Tuning a minibinder against superoxide dismutase

The target was superoxide dismutase, the enzyme that converts superoxide to oxygen and hydrogen peroxide. The site was a mostly helical surface, mixing aromatic and aliphatic side chains with polar and charged ones. All structures and binding effects here were computed predictions, and none was measured in the lab.

Target sequence: MSEKTIEELLIEHQDNPAVRNNGGGFWNHCLFWDTLASKPTTPSNELLSTINDTFGSLDGLKDEIKSSALKRFGSGWAWLCVSSGSLSVCSTPNQDNPLMTGDGIPILGVDVWEHAYYKKFGPARGDYIDSWWNVINWEKVSEIFDKSNF

Starting binder, 72 residues in three helices: MEELIEIFKKAKLTPERKQEIIEELEEKYSSKKKTLEEIIKNNPDPEVEKLKEVLKDMLEEELQFIEALKNQ

Predicted starting complex, target first:
């Protein structure tokens, strides 16, 4: 296997603590960028129905992710995950992610390290998250959701 | 991202293998840069302006790390 991707190489060497931290950060940022869109998108009917059942509405989901992100003391990430056929919202410290912790398959995540947003938003983490909703690729999130349910 | 240099050191990569990984990192950077360019073009709303700058800063930091790896 001479043609491994960066992701595969980082995962293969994750038994090293320094590699594990960098592998998590690399993976987290890949998901973050993969779920950005240049134009407005909406969730699939299947994802939206599941969101409505779990959180009451898409706005309810957004409120739950924002609340989770604001409660995260220090650096980390807030997530929408699939676990056991259900959706959940959680946060992780530093560069951990739900795959690493076993809490579920993340389908959307937002970086809330102060380094990420502080220069432009200052202490206004909530405003950063509110801006981020404008550029979510819900089509991609729906695709990941569909694959994770099986 | 400073730890990426340590990953390459611990992996004991040949110069050939190191160059392949750098090219993959450059390809991923180029893809992210294209995504950002499209976000800038298609989202003129002032509400998104600060976010665009956050995204630009992320990419600049990533580019600096790639250049540092190339100089190792």
């Amino acid at each position: 296997m001479s043609e491994k991707t960066i992701e595969e190489l980082l995962i293969e060497h994750q038994d090293n603590p320094a590699v594990r931290n960098n592998g998590g950060g690399f993976w987290n940022h890949c998901l973050f960028w993969d779920t950005l869109a240049s134009k407005p998108t909406t969730p699939s009917n299947e994802l939206l129905s599941t969101i409505n059942d779990t959180f009451g509405s898409l706005d309810g989901l957004k409120d739950e992710i924002k609340s989770s992100a604001l409660k995260r003391f220090g650096s980390g990430w807030a997530w929408l995950c699939v676990s056991s056929g259900s959706l959940s919202v959680c946060s992780t410290p530093n560069q951990d992610n739900p795959l690493m912790t076993g809490d579920g398959i993340p389908i959307l995540g937002v970086d809330v390290w102060e380094h990420a947003y502080y220069k432009k938003f200052g202490p206004a983490r909530g405003d950063y998250i509110d801006s981020w909703w404008n550029v979510i690729n819900w089509e991609k999130v729906s695709e990941i959701f569909d694959k994770s349910n099986f | 991202m400073e730890e990426l240099i340590e990953i390459f050191k611990k992996a004991k990569l040949t110069p050939e293998r190191k160059q392949e990984i750098i090219e993959e990192l450059e390809e991923k950077y180029s893809s992210k840069k294209k995504t950002l360019e499209e976000i800038i073009k298609n989202n003129p709303d002032p509400e998104v302006e600060k976010l665009k700058e956050v995204l630009k800063d992320m990419l600049e930091e990533e580019l600096q790390f790639i250049e540092a790896l190339k100089n190792q």

At the start, binder helix 1 lay against target V19 and N22, helix 2 ran from target I6 past W33 to S38, and helix 3 covered target F32, W33, F121 and Y128. Each variant below added binder mutations to the running best and was compared with it.

E38D likely made the binder tighter than the starting design, and it was carried forward. This helix 2 residue only grazed target S38 before and after. Elsewhere, binder T35, I39 and V48 picked up target W33, S38 and V135, respectively, so the shorter acid may have let the surrounding interface settle closer.

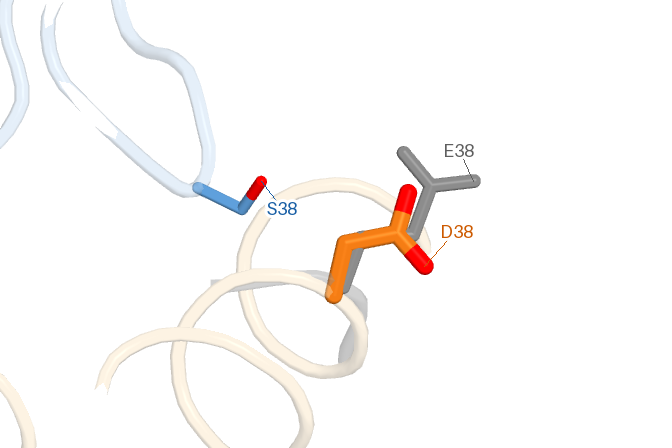
E38D beside target S38, with the old side chain gray, the new one orange and the target residue blue. Only one of the repeated predictions is pictured each time, with dashes for its possible hydrogen bonds; the description keeps to bonds found in a majority of the models.

Binding-wise, E3Y/K50E/L51A/L59K was predicted to be severely impaired, with no reliable placement on the target. Binder L51 had rested against target Y128, S131 and W132, and binder L59 against target W33. Shrinking one leucine and charging the other plausibly spoiled that packing, although the other two mutations could share the blame.

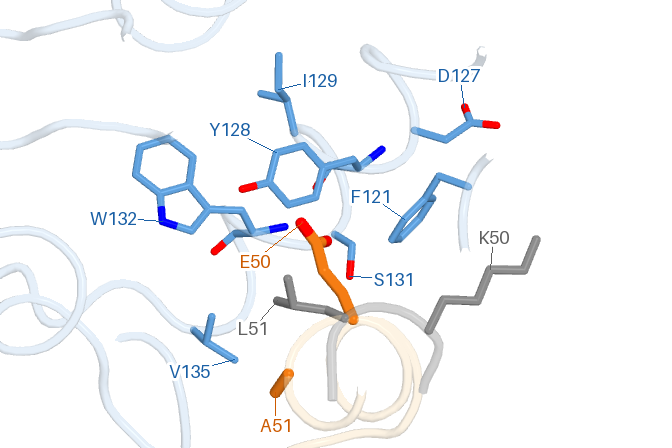
K50E and L51A laid onto the earlier design's pose, near target F121, Y128, S131 and W132.

For E47K, predicted affinity came out flat, and it was not kept. The residue hydrogen-bonded to target S131 through its own backbone in both versions, which probably explained why reversing the side chain's charge mattered so little.

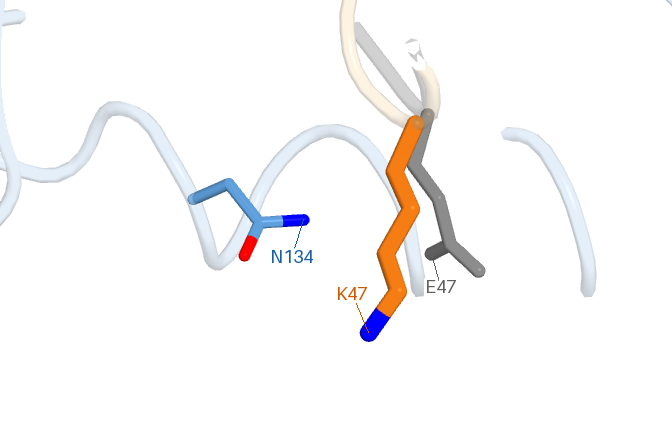
E47K shown with target N134.

The I39Q/V48Q/K50W/L55T variant lost a great deal of predicted affinity and had no trustworthy bound structure. Binder I39, V48 and L55 had together covered a largely hydrophobic patch including target F32, W33, L36 and V135. Polar groups are costly to bury there, a likely problem, though no single mutation was isolated.

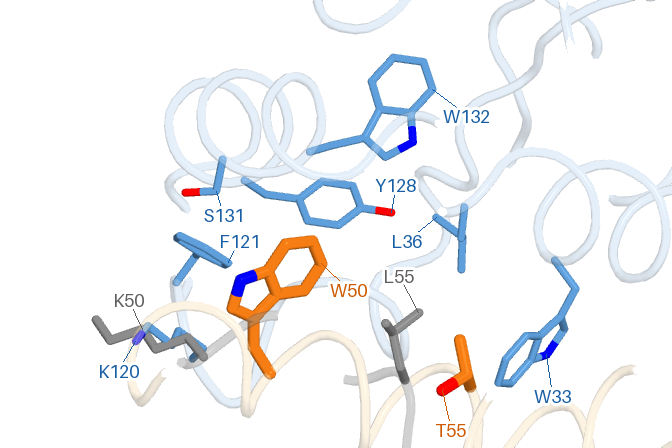
K50W and L55T with target W33, L36, K120, F121 and Y128.

I21V likely left the binder neither tighter nor looser than the running best, so isoleucine stayed. Valine still reached target I6 from helix 2, suggesting that this contact could spare one carbon.

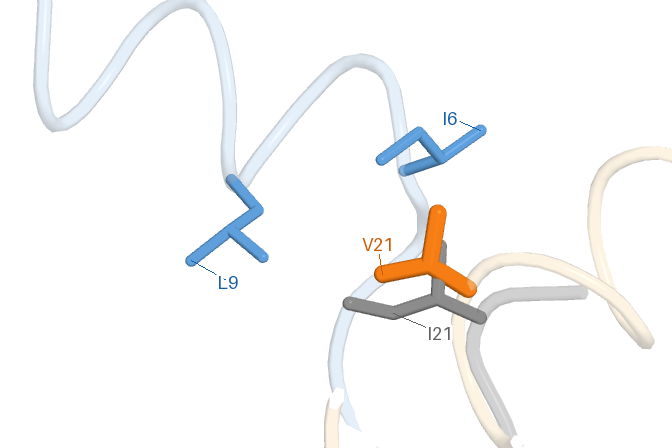
I21V next to target I6 and L9.

Modelled binding of E3P/I39T/D45E/V54Y was badly impaired. Binder I39 had spanned target L36, A37, S38 and V135, whereas threonine offered only a hydrogen bond to the A37 backbone. At binder position 54, tyrosine traded target K120 and F121 for F32, A116 and a hydrogen bond to D111. The new polar contacts may not have repaid the lost packing, but the mutations' effects could not be separated.

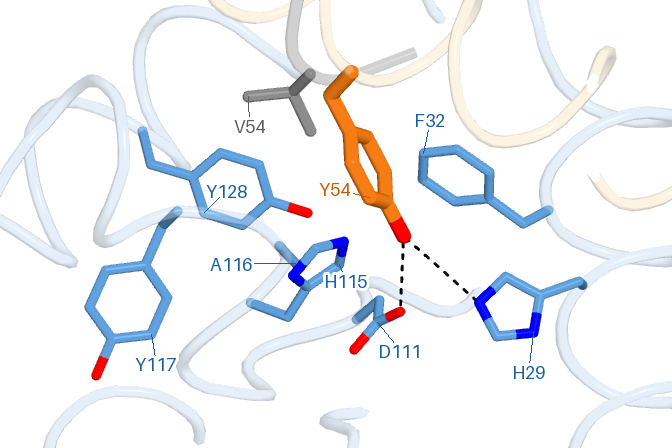
V54Y among target F32, D111, A116 and Y117.

With L55V, predicted affinity went sharply down, and the binder could no longer be placed with confidence. Leucine had reached from helix 3 into target F32, W33 and L36. Valine is also hydrophobic, but it is shorter and its beta branching suits helices less well. This lone mutation suggested that the position needed reach and shape as well as hydrophobicity.

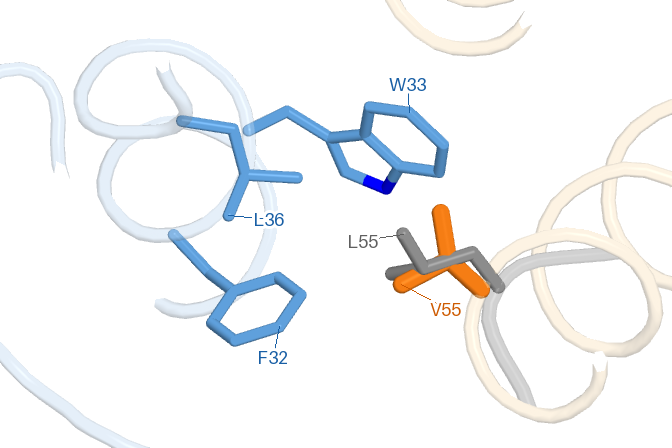
L55V facing target F32, W33 and L36.

The K32L variant lost much of its computed affinity. Lysine had lain against target C30 and W33, while leucine kept only W33. Binder K28 also switched its salt bridge from target E7 to D34, and binder E24 left target I6. Helix 2 may have shifted without a long, polar-tipped side chain at position 32.

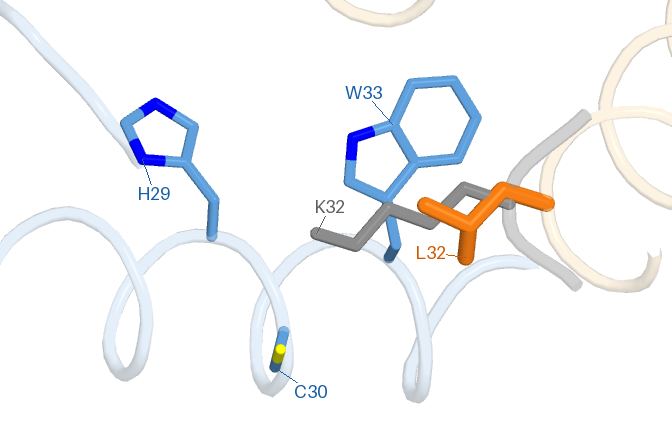
K32L with target H29, C30 and W33.

L4Y was predicted to make the binder neither tighter nor looser, and it was left behind. Tyrosine kept leucine's contact with target N22 but exchanged target L10 for G23, apparently an even trade for helix 1.

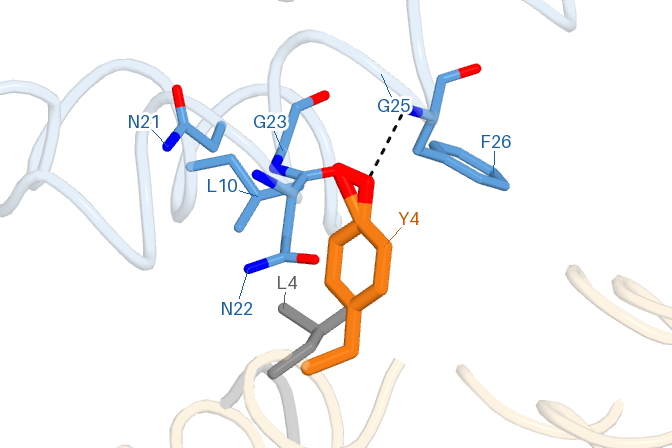
L4Y near target L10, N22, G23 and F26.

Binding-wise, L4A/D38P/E53Q/L55Y was heavily impaired in the prediction. Binder Y55 still met target F32, W33 and L36, and binder Q53 still met target K120, so those contacts did not explain the drop. Proline may have distorted helix 2, whose E24 and T35 lost target I6 and W33, or the tyrosine may have been too bulky.

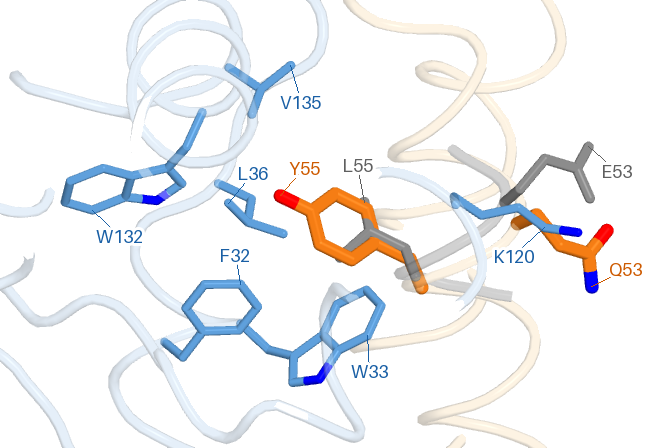
L55Y and E53Q with target F32, W33, L36 and K120.

Expected affinity stayed level with N42D, which was not adopted. Both side chains merely brushed target S38 and K39, and the added negative charge formed no salt bridge with that lysine.

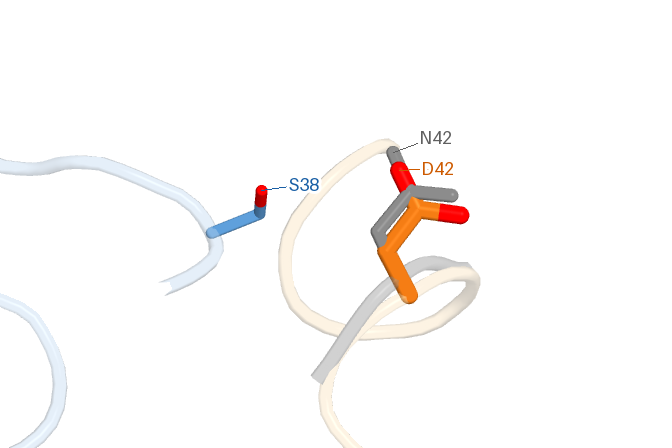
N42D beside target S38.

The E3G variant gained predicted affinity and became the running best, with E38D retained. Glutamate had skimmed target N22, and glycine sat lightly against target A18, V19 and N22. Meanwhile binder L4 gained target I6, and binder I7 gained target L9 and H13. Removing the side chain probably let helix 1 move closer. The gain came even though binder K28 lost its salt bridge to target E7 and binder K32 lost target C30, so neither contact looked essential.

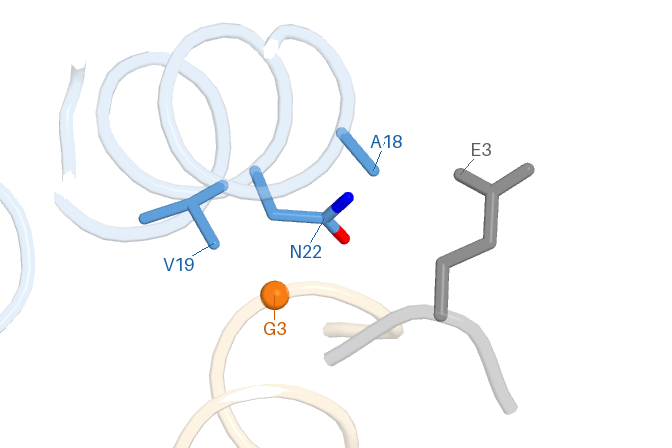
E3G with the old binder laid onto the new pose, near target A18, V19 and N22.

K50L likely left binding about as tight as in the running best, and lysine stayed. It had contacted target K120 and F121, while leucine reached target Y117, F121, A124, D127 and Y128. However, binder E53 and V54 came off target K120, and V54 also left target F121, so gains and losses seemed to cancel.

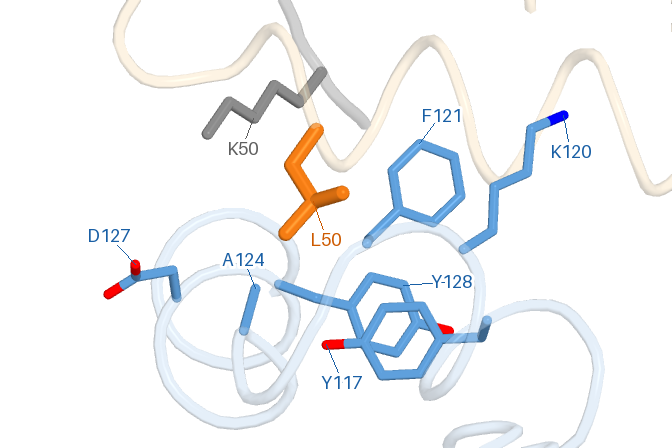
K50L among target Y117, K120, F121, A124, D127 and Y128.

Predicted binding improved with E23D/K28I/K32R/D45L, and all four were carried forward. Binder R32 kept target W33 and added H29, a fitting environment for arginine's flat, charged tip. Binder I28 held the ring of target F26 while giving up C30. In the binder's loop, L45 leaned on target N134, which aspartate had hardly reached. Binder position 23 had no stable contact either way. The other three looked like the stronger candidates, but none could be credited alone.

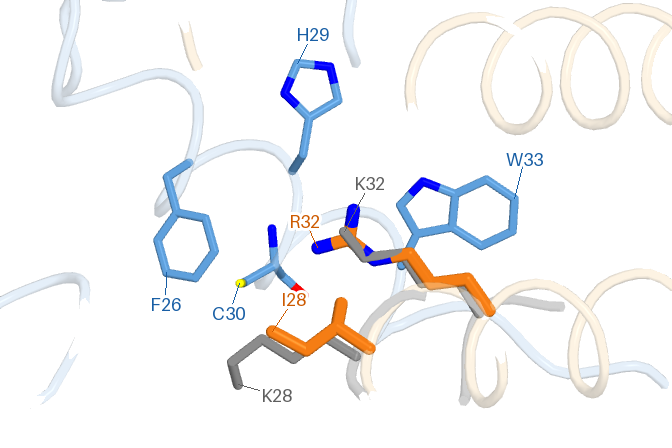
K32R and K28I with target F26, H29, C30 and W33.

For G3I/T35F/E47N/E53A, computed affinity was far down. Binder F35 lay on target L36, A37 and S38 instead of W33, and binder I3 put bulk back against target V19 and N22. Binder positions 47 and 53 kept their partners, but binder R32 lost target H29, and binder N43 and L45 lost target N134. The larger residues may have pushed their neighbours out of place.

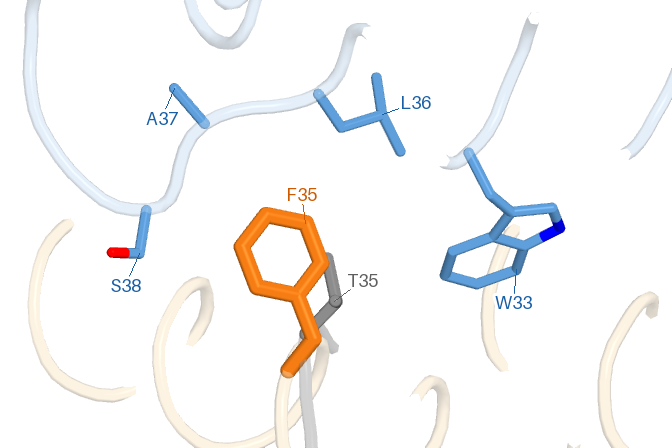
T35F alongside target W33, L36, A37 and S38.

The I7Y/R32I/T35L/N43Q variant suffered a large loss of predicted affinity. Binder Y7 kept target H13 and V19 but lost L9 and L10, and binder I32 lost target H29. Binder Q43 dropped a hydrogen bond to the target S38 backbone. Extra packing by binder L35 and Q43 apparently did not compensate. The result echoed K32L, though any of the four could have contributed.

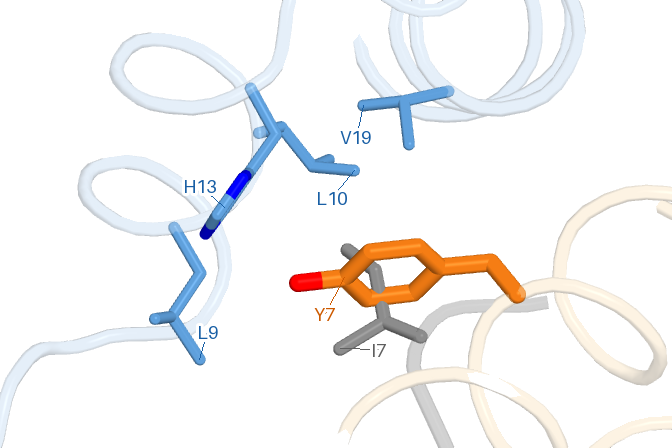
I7Y with target L9, L10, H13 and V19.

G3D/I5V/E24S/L45D likely made the binder much looser than the running best. Binder S24 touched target S2 instead of I6, binder D45 let go of target N134, and position 5 stayed off the interface. Binder L4 lost target I6, and binder I7 lost target L9 and L10. That fitted an aspartate at position 3 holding helix 1 away, without proving it.

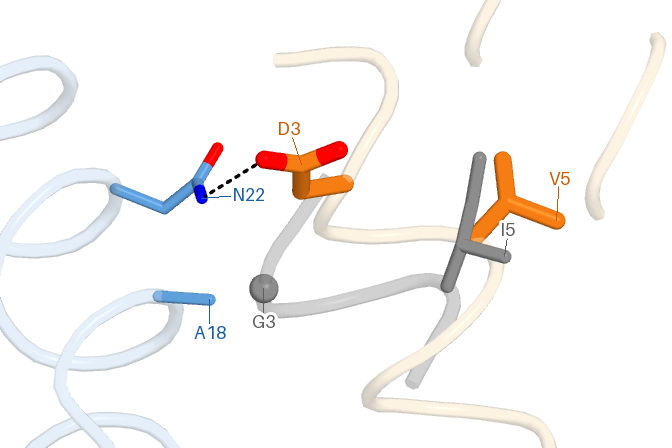
G3D and I5V with the old binder laid onto the new pose, near target A18 and N22.

The best design overall carried E3G/E23D/K28I/K32R/E38D/D45L. It was predicted to bind far better than the start, with a confidently modelled interface.

Final sequence: MEGLIEIFKKAKLTPERKQEIIDELEEIYSSRKKTLEDIIKNNPLPEVEKLKEVLKDMLEEELQFIEALKNQ

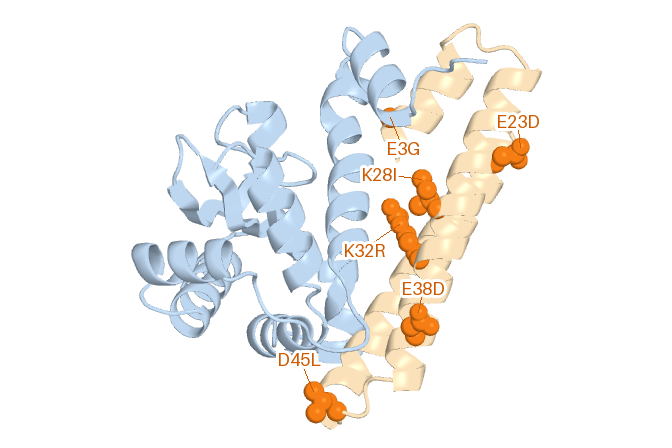
The whole final complex, with the target pale blue, the binder pale orange and side chains that differ from the start as orange spheres.

Against this target, the predictions favored a hydrophobic helix 3 face, with binder L51 on target Y128 and W132, and binder L55, M58 and L59 around target W33. The case for leucine was clearest at position 55, where valine alone was very costly. Binder V54 sat against target Y117 and F121, with binder D57 forming a salt bridge to target K120 nearby.

On helix 2, they favored a long basic residue at position 32 beside target W33 and, on evidence from combined mutations only, isoleucines at 28 and 39 against target F26 and L36, with leucine at 45 in the following loop. Aspartate was preferred over glutamate at binder position 38, and glycine at 3 appeared to help binder L4 and I7 reach target I6, L9 and H13. Binder positions 4, 21, 42, 47 and 50 each tolerated a substitution without predicted benefit. The predictions argued against shortening binder L55 or making position 32 aliphatic and, less certainly, against polar residues on the hydrophobic face, proline within helix 2 and added bulk at positions 3, 7 and 35.